Engineer: The target is a bacterial RNA 2',3'-cyclic phosphodiesterase: MKEKVVMVETGEINIKSDSDSGRRLFLACWPDQSLQELLYDLARRLQLKHGGRRTERENIHLTLVFLGQVHQQKEQQLRKRLRLLDIKQFDLELDQAGSFTHCRINWVGPSIVPQGLKELHSVLKRISRELGFHSEQRSYRPHVSLLRDSHSETGHAMKPVQWKVNRYCLIESGQKRGGVEYKVIEEFPLADENS

The starting binder is a nanobody, numbered sequentially along its chain: QLQLVESGGGLVQAGGSLRLSCTASGRTSTFGWFRQGPGKEREFVARINVYTGSTYYADSVKGRFTISRDNAKNTLYLQMNSLKSEDTAVYYCAAYPEREDPTEILEISWGKGTRVTVSS

This is the structural model for those sequences.
């Protein structure tokens, strides 16, 4: 465990790497490429009805916990805890479509939250609180955002999309020309059922 | 508070083998090894789920290291084969204690470490 006091300014100001300033992080279930493609096609069909912009295919995900701006020391503490965790895989059925009117986001999500997702979210949220990260006060509402700046809709059932969730990721949120960029910092496998 | 005591470290030639042990003062749910090389951050090596036996290894040690446990003795082992100079580090046992209450804190319990030196 490395405790760092940023008091040293000798000659390394420009190479004091922004790694010491931290980075914006969150934890998420990350679909594989084929599932991202399927959800991207679904997003196009929703776009024809509701307008807006599709979430970039490579950015499609289900958020578990927002961490905010995370200093390097806290990030290392978090990653050690996550690497020692052993949480089982679970199946997720995306069978409901809806919107968050105030944000102008259309999403898909589970009508029934699987126990595995509840457990994963609960453990990650607890670790986040123990490390002093800001905790979301609202009830957890798992969803996959597919459209932004789109028209609202009443929630409704949809043809289910199956997702075997076998990993979650630590993601850095950054900016690039014309939008947001997500970089996978680390993947954490969920345990196989037969293990 | 869970206490973890490592043993089995030492000096070994490259290509050789070494077996580390870690005994816990109480029952655990997940047991694992981390290591810290000179001037480096403590890094993950391997873990095992005490109930299911499920294992996970860092890429750098796959195929060379084997983690195992003896639940009756609350003891964790790390068999290290085909050792390389890059494996030189202090090896730390790490655990999450067995939880009867799911609201208990998920803080890692650490051992004091055992030194492994791989000479070329």
């Amino acid at each position: 465990m490395k405790e760092k006091v940023v008091m040293v300014e000798t000659g390394e100001i420009n190479i004091k790497s922004d790694s010491d300033s931290g980075r914006r992080l969150f934890l998420a279930c990350w679909p594989d490429q084929s599932l991202q493609e399927l959800l991207y096609d679904l997003a196009r069909r929703l776009q024809l009805k509701h307008g807006g912009r599709r979430t970039e295919r490579e950015n499609i995900h289900l958020t578990l916990v927002f961490l905010g701006q995370v200093h390097q020391q806290k990030e290392q503490q978090l990653r050690k805890r996550l690497r020692l965790l052993d949480i089982k895989q679970f199946d997720l059925e995306l069978d409901q479509a809806g919107s968050f009117t105030h944000c102008r986001i259309n999403w898909v999500g589970p009508s029934i939250v699987p126990q595995g997702l509840k457990e994963l979210h609960s453990v990650l949220k607890r670790i986040s609180r123990e490390l002093g990260f800001h905790s979301e006060q609202r009830s957890y509402r798992p969803h996959v955002s597919l459209l932004r700046d789109s028209h609202s809709e009443t929630g409704h059932a949809m043809k289910p999309v199956q997702w075997k969730v076998n990993r979650y990721c630590l993601i850095e949120s950054g900016q690039k020309r014309g939008g947001v960029e997500y970089k996978v910092i680390e993947e954490f496998p969920l345990a196989d059922e037969n293990s | 508070q869970l206490q973890l005591v490592e043993s089995g470290g030492g000096l070994v030639q490259a290509g050789g083998s070494l077996r580390l042990s870690c005994t816990a003062s109480g029952r655990t749910s997940t047991f694992g090894w981390f290591r810290q090389g000179p001037g480096k951050e403590r890094e993950f090596v391997a873990r095992i789920n005490v109930y299911t036996g499920s294992t996970y290894y860092a890429d750098s040690v796959k195929g060379r290291f084997t983690i195992s446990r003896d639940n009756a003795k609350n003891t964790l082992y790390l068999q290290m084969n085909s050792l390389k100079s890059e494996d030189t580090a202090v090896y730390y046992c790490a655990a999450y204690p067995e939880r009867e209450d799911p609201t208990e804190i998920l803080e890692i319990s650490w051992g004091k470490g055992t030194r492994v030196t791989v000479s070329s």

Analyst: All structures and binding effects here are computed predictions, not experimental measurements.

Engineer: Is the binder variant A95P+E104Q worth pursuing for binding?

Analyst: No, it is predicted to bind far worse. Binder A95 only grazes target L84, and binder E104 only grazes target R126, yet the variant has no reliable placement on the target. Those faint contacts don't explain the loss. Proline may distort the binder's backbone, but the two changes aren't separated. The start remains the baseline.

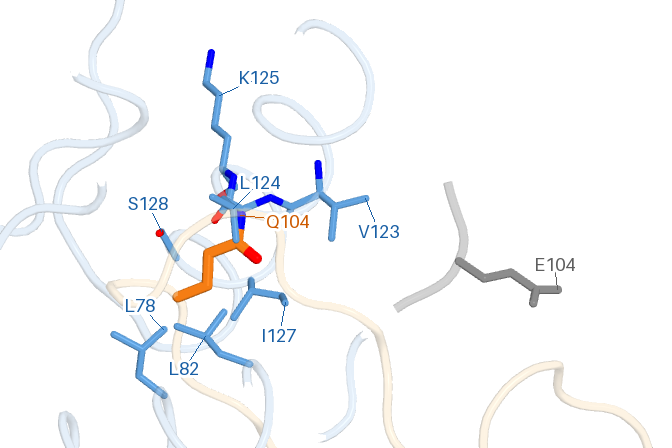
Binder E104Q is overlaid on the earlier pose, with the old side chain gray, the new one orange, and target residues including V123, K125 and I127 blue. In every panel, a dashed line is a polar contact in that particular model; the description keeps to bonds found in a majority of the models.

Engineer: Does E104W tend to improve or spoil binding?

Analyst: It seems to do neither in the predictions. Binder W104 makes a backbone hydrogen bond to target R126, while binder T103 loses its own. Binder R99 also gains a salt bridge with target E119. The contacts appear to shift without net benefit, so the baseline keeps E104.

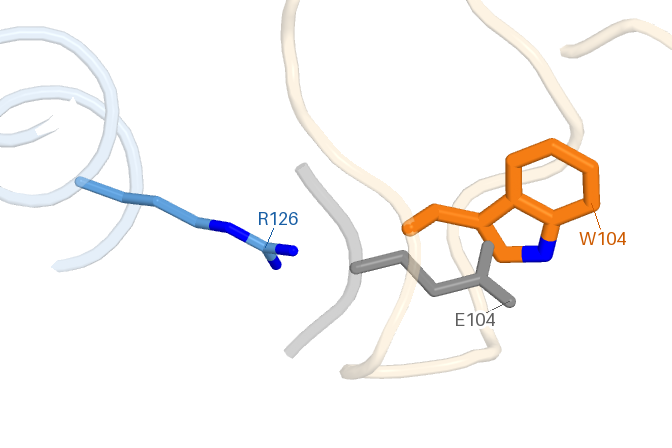
Binder E104W is shown with target R126.

Engineer: Does P102Q+I105Q represent an improvement?

Analyst: Yes, a predicted improvement, and it becomes the baseline. Binder P102 hardly reaches target R126, whereas Q102 makes a backbone hydrogen bond to it. Binder Q105 rests against target E130, as isoleucine does. The gain comes despite binder R99 moving near the like charge of target R126. Removing proline may free the loop, and glutamine may suit a charged neighbor better, but neither change can take the credit alone.

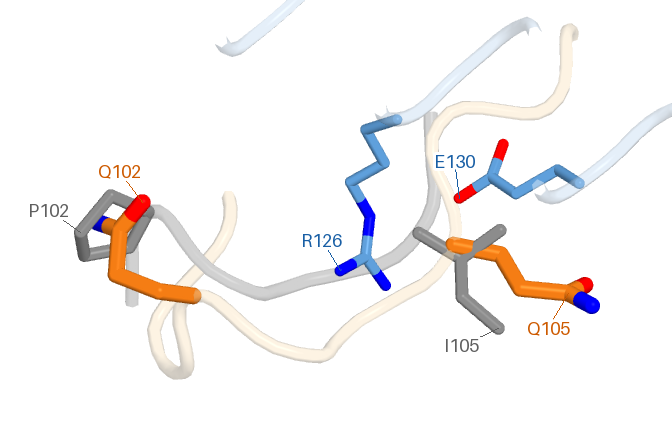
Binder P102Q+I105Q is shown with target R126 and E130.

Engineer: Would T30V+Q105F help or hurt the interaction?

Analyst: Hurt, by prediction, so the baseline stands. Binder position 30 still lies against target L84, and binder position 105 against target E130, but binder R47 loses its hydrogen bond to the backbone of target R83. Both changes remove a polar group, and phenylalanine is plausibly a poor partner for glutamate, though either could be responsible.

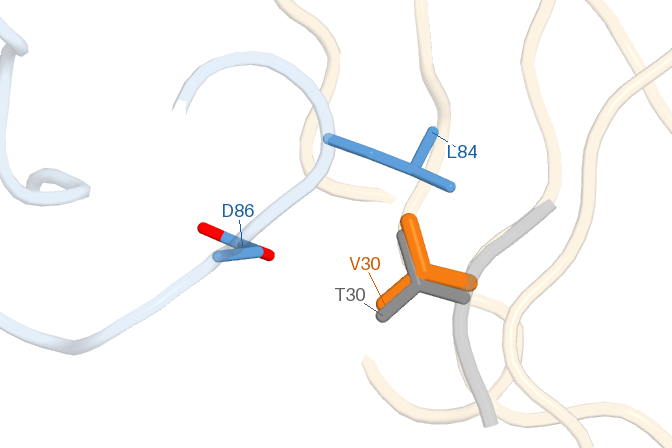
Binder T30V is shown with target L84 and D86.

Engineer: Is S54L+Y96V worth pursuing?

Analyst: No, its computed binding is far worse, and no dependable complex emerges. Binder Y96 hydrogen-bonds to the backbone of target R81 and nestles against target R81, L84 and L85. Valine has neither that reach nor the hydroxyl. Binder S54 only brushes target D86, A191 and S195, so losing tyrosine is the likelier cause, though that is an inference. Neither change is kept.

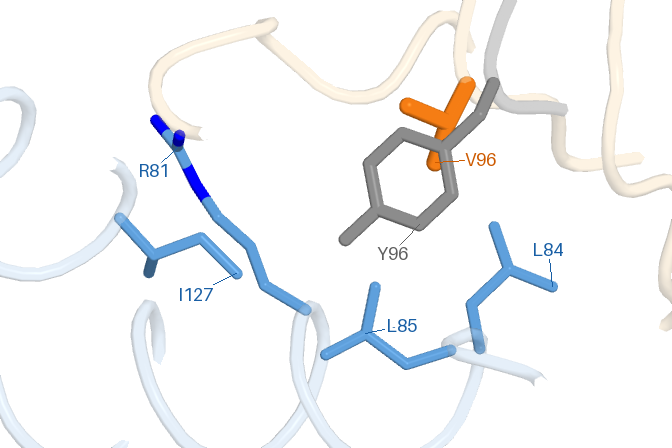
Binder Y96V is overlaid on the earlier pose beside target R81, L84, L85 and I127.

Engineer: Does L106W tend to improve or spoil binding?

Analyst: It is predicted to improve it, and W106 joins the baseline. Binder L106 makes backbone hydrogen bonds to target R81 and E130 and leans on target I127. Tryptophan preserves all of that and also reaches target L85, V123 and R126. Its broad ring probably covers this largely hydrophobic patch more fully, including the nonpolar stem of the arginine.

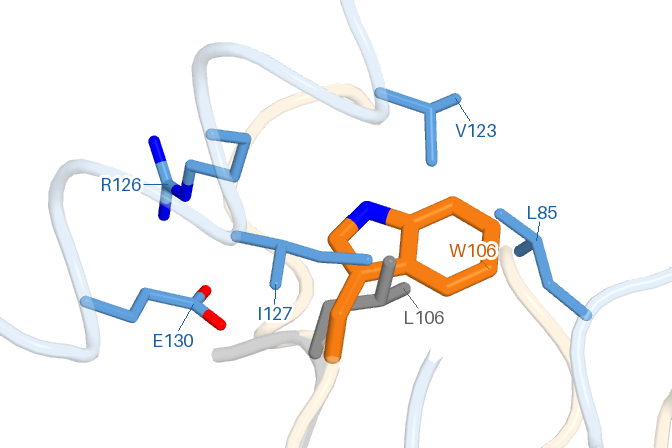
Binder L106W is shown with target L85, V123, R126, I127 and E130.

Engineer: Does T30M represent an improvement?

Analyst: No, a large predicted regression, so T30 stays. Binder T30 sits against target L84, and methionine extends to target L85 and D86 as well. But binder F34 loses target L84, and binder R47, while gaining contact with target D86, loses its packing against target L85 and its hydrogen bond to the target R83 backbone. The longer side chain seems to win contacts by displacing its neighbors.

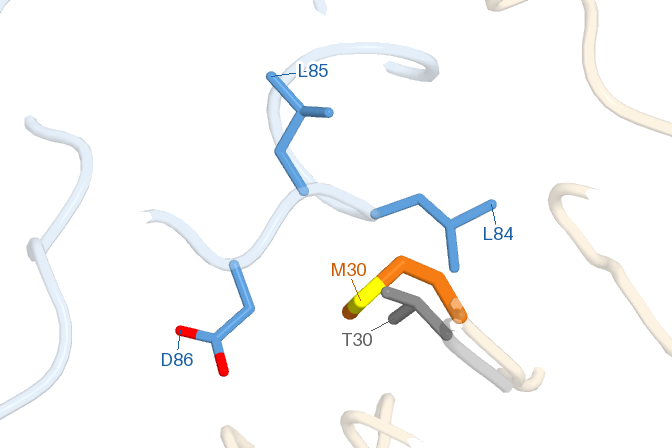
Binder T30M is shown with target L84, L85 and D86.

Engineer: Would N49Y help or hurt?

Analyst: Hurt badly, according to the prediction, which finds no convincing bound arrangement. Binder N49 touches and hydrogen-bonds to D86 in a target loop. A compact amide probably fits beside that carboxylate more easily than a long aromatic side chain. The baseline keeps N49.

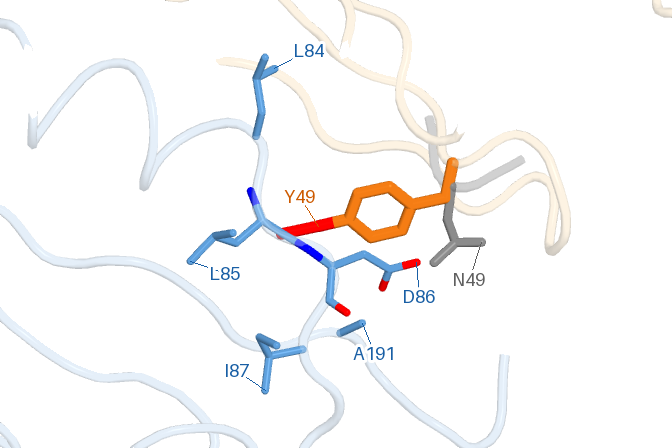
Binder N49Y is shown with target L84, L85, D86, I87 and A191.

Engineer: Is A94L worth pursuing?

Analyst: No, it is expected to bind far worse and is dropped. Binder A94 has only marginal contact with target L84, and the leucine variant cannot be placed with confidence. That contact alone explains little. The added bulk may crowd the interface or the nanobody's own structure.

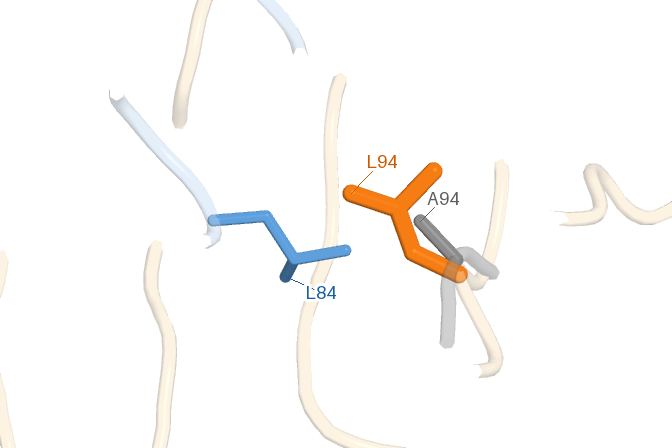
Binder A94L is overlaid on the earlier pose beside target L84.

Engineer: Does Y96D+Q102R tend to improve or spoil binding?

Analyst: It is predicted to spoil it severely, leaving no trustworthy pose, so the baseline holds. Aspartate replaces binder Y96, which bonds to the target R81 backbone, and would put a charge against target L84 and L85. Binder Q102 only skims target R126 in this baseline, but arginine there could repel it. Either change, or both, may contribute.

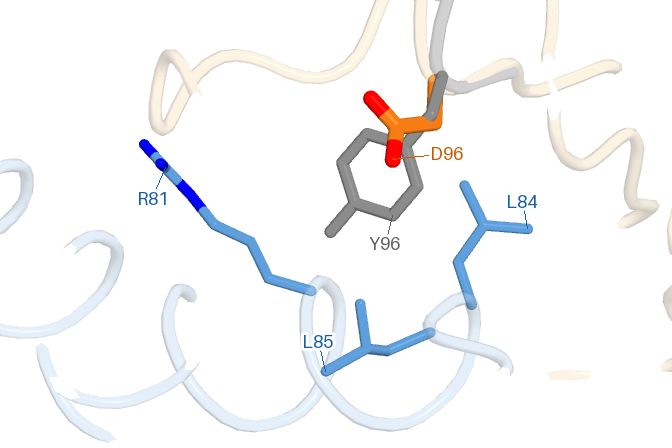
Binder Y96D is overlaid on the earlier pose beside target R81, L84 and L85.

Engineer: Does I108D represent an improvement?

Analyst: No, a large regression in predicted binding, with no reliable complex. Binder I108 lies against target K80, R81 and L84. An acid might look attractive beside lysine and arginine, but isoleucine probably uses their hydrocarbon stems, together with the leucine, as a nonpolar surface. Aspartate would cover that poorly and is costly to bury. I108 stays.

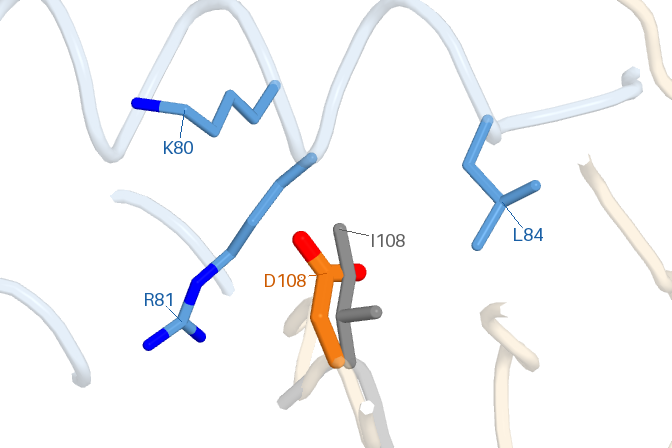
Binder I108D is overlaid on the earlier pose beside target K80, R81 and L84.

Engineer: Would E104Y help or hurt?

Analyst: Neither, really, as modelled. Binder E104 has only glancing contact with target R126 and E130, while tyrosine settles against that E130. The added contact brings no clear benefit, perhaps because this side chain remains largely exposed. The baseline is unchanged.

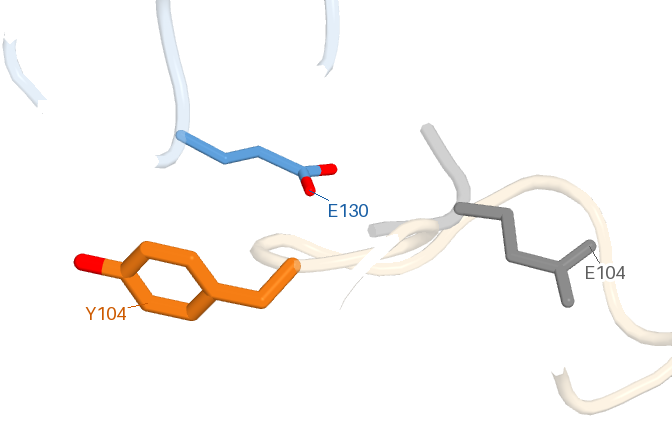
Binder E104Y is shown with target E130, with the old binder overlaid on the new pose.

Engineer: Is Q105S worth pursuing?

Analyst: Yes, it is predicted to bind better, and S105 enters the baseline. Binder Q105 by now scarcely meets target R126 and E130, whereas serine hydrogen-bonds to that E130. The short side chain probably presents its hydroxyl to the carboxylate with less flexibility to give up than glutamine has.

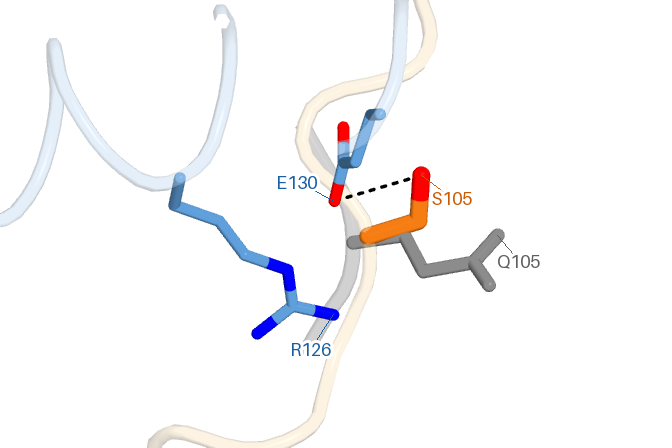
Binder Q105S is shown with target R126 and E130.

Engineer: Does N49Y+Y56A tend to improve or spoil binding?

Analyst: It tends to spoil it in the predictions, so neither change is kept. Binder Y49 trades the asparagine's hydrogen bond with target D86 for one to the target L85 backbone, and contacts target L85, D86 and A191. Binder A56 loses the tyrosine's contact with target P189. Binder T30 gains a hydrogen bond to the target L84 backbone, but binder R47 loses its bonds to the backbone of target R83 and L85, along with its packing on the latter.

So Y49 can be accommodated here, apparently at the expense of binder R47. Both S105 and A56 distinguish this binder from the earlier N49Y variant, so it is unclear why this one has a defined pose.

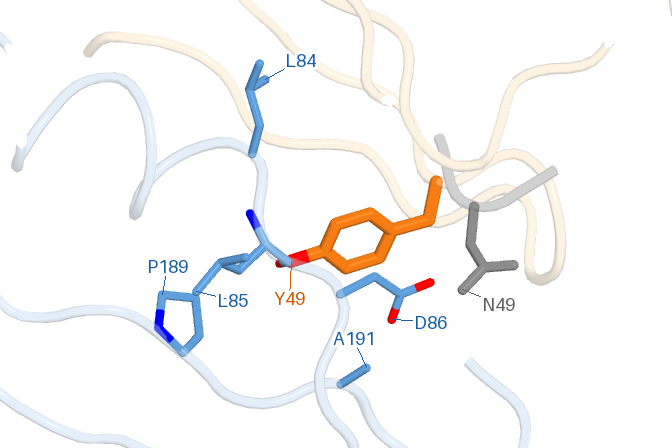
Binder N49Y is shown with target L84, L85, D86, P189 and A191.

Engineer: Does A95W+W106V represent an improvement?

Analyst: No, a large computed regression with no credible placement, and the baseline stands. Valine is probably too small to span target L85, V123, R126 and I127 as binder W106 does. Meanwhile binder A95, which just reaches target L84, becomes a bulky residue that may not fit. The two effects can't be separated.

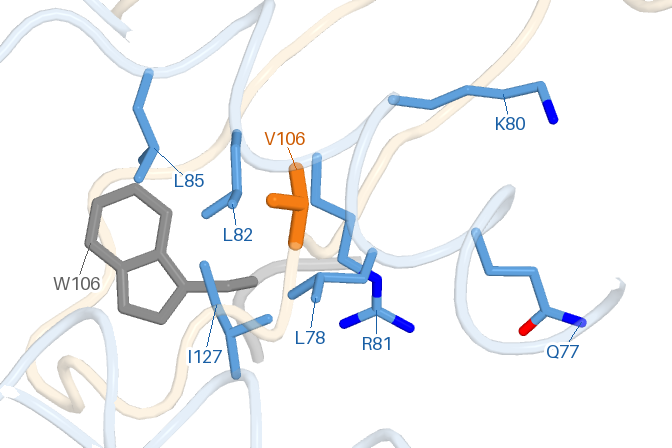
Binder W106V is overlaid on the earlier pose beside target residues including R81, L85 and I127.

Engineer: Would E104D help or hurt?

Analyst: Neither, by prediction, so E104 stays. In this baseline binder E104 makes a backbone hydrogen bond to target R126, and aspartate does the same. A bond made through the backbone needs no particular side chain, which may be why shortening this one matters so little.

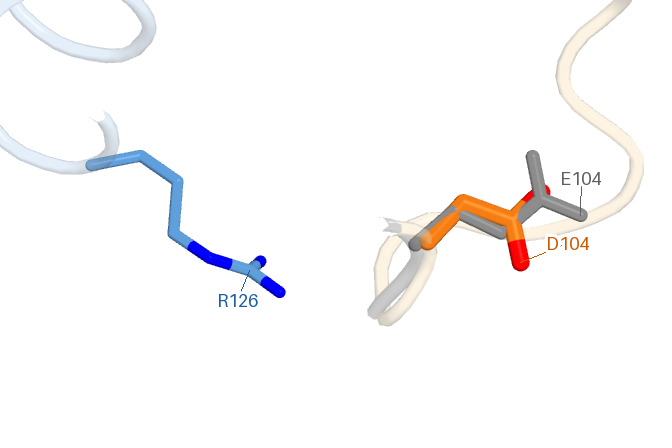
Binder E104D is shown with target R126.

Engineer: Is Y96L+I108R worth pursuing?

Analyst: No, it is predicted to bind far worse, with no settled pose, and is set aside. Leucine is hydrophobic but cannot reproduce the hydrogen bond from binder Y96 to the target R81 backbone. Arginine in place of binder I108 would bring positive charge up to target K80 and R81. Both are plausible causes, and neither is isolated.

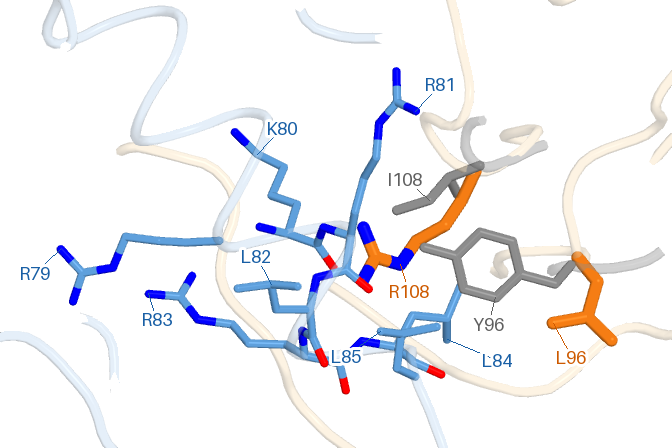
Binder Y96L+I108R is overlaid on the earlier pose beside target residues including K80, R81, L84 and L85.

Engineer: Which design comes out best overall?

Analyst: The baseline carrying P102Q+I105S+L106W relative to the start. Its predicted binding is far better than the start's, and its interface is modelled with confidence.

Its sequence is: QLQLVESGGGLVQAGGSLRLSCTASGRTSTFGWFRQGPGKEREFVARINVYTGSTYYADSVKGRFTISRDNAKNTLYLQMNSLKSEDTAVYYCAAYPEREDQTESWEISWGKGTRVTVSS

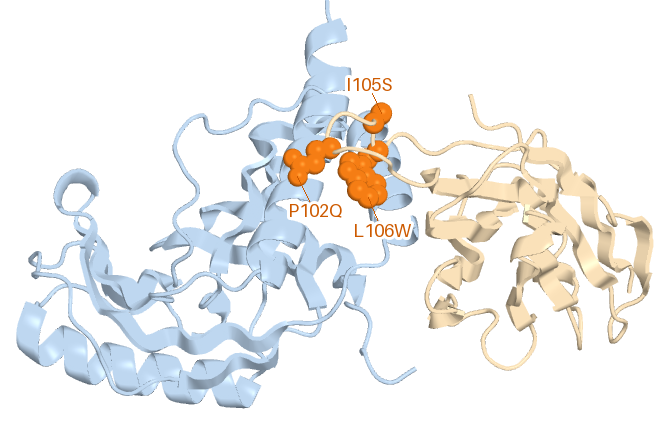
The whole final complex is shown with the target pale blue, the binder pale orange, and side chains that differ from the start as orange spheres.

Engineer: What does this target want from a binder?

Analyst: The predictions favor nonpolar cover over target K80, R81, L84 and L85 and the neighboring helix at V123 and I127. On the binder, that means a large aromatic at 106, a hydrophobic residue such as I108, and Y96, which combines a ring with a hydrogen bond to the target backbone. Binder F34, F44 and W110 add packing around target K80, R83 and L84, and binder Y56 covers target P189.

Around that core, they favor well-placed polar groups: binder R47 bonding to the backbone of target R83 and L85, a compact amide at binder 49 for target D86, and a small hydroxyl at binder 105 for target E130. Binder residues 102 to 104 hold target R126 through their backbone, and position 104 accepts tryptophan, tyrosine or aspartate with little effect.

They disfavor extra bulk at binder 30, 49 and 94 and an acid at 108. Variants that replace binder A95 or Y96, shrink W106 or put arginine at 108 also fare badly, though that evidence comes only from paired changes. New contacts are not enough in themselves, and every modelled complex that loses the bond from binder R47 to target R83 has weaker predicted binding.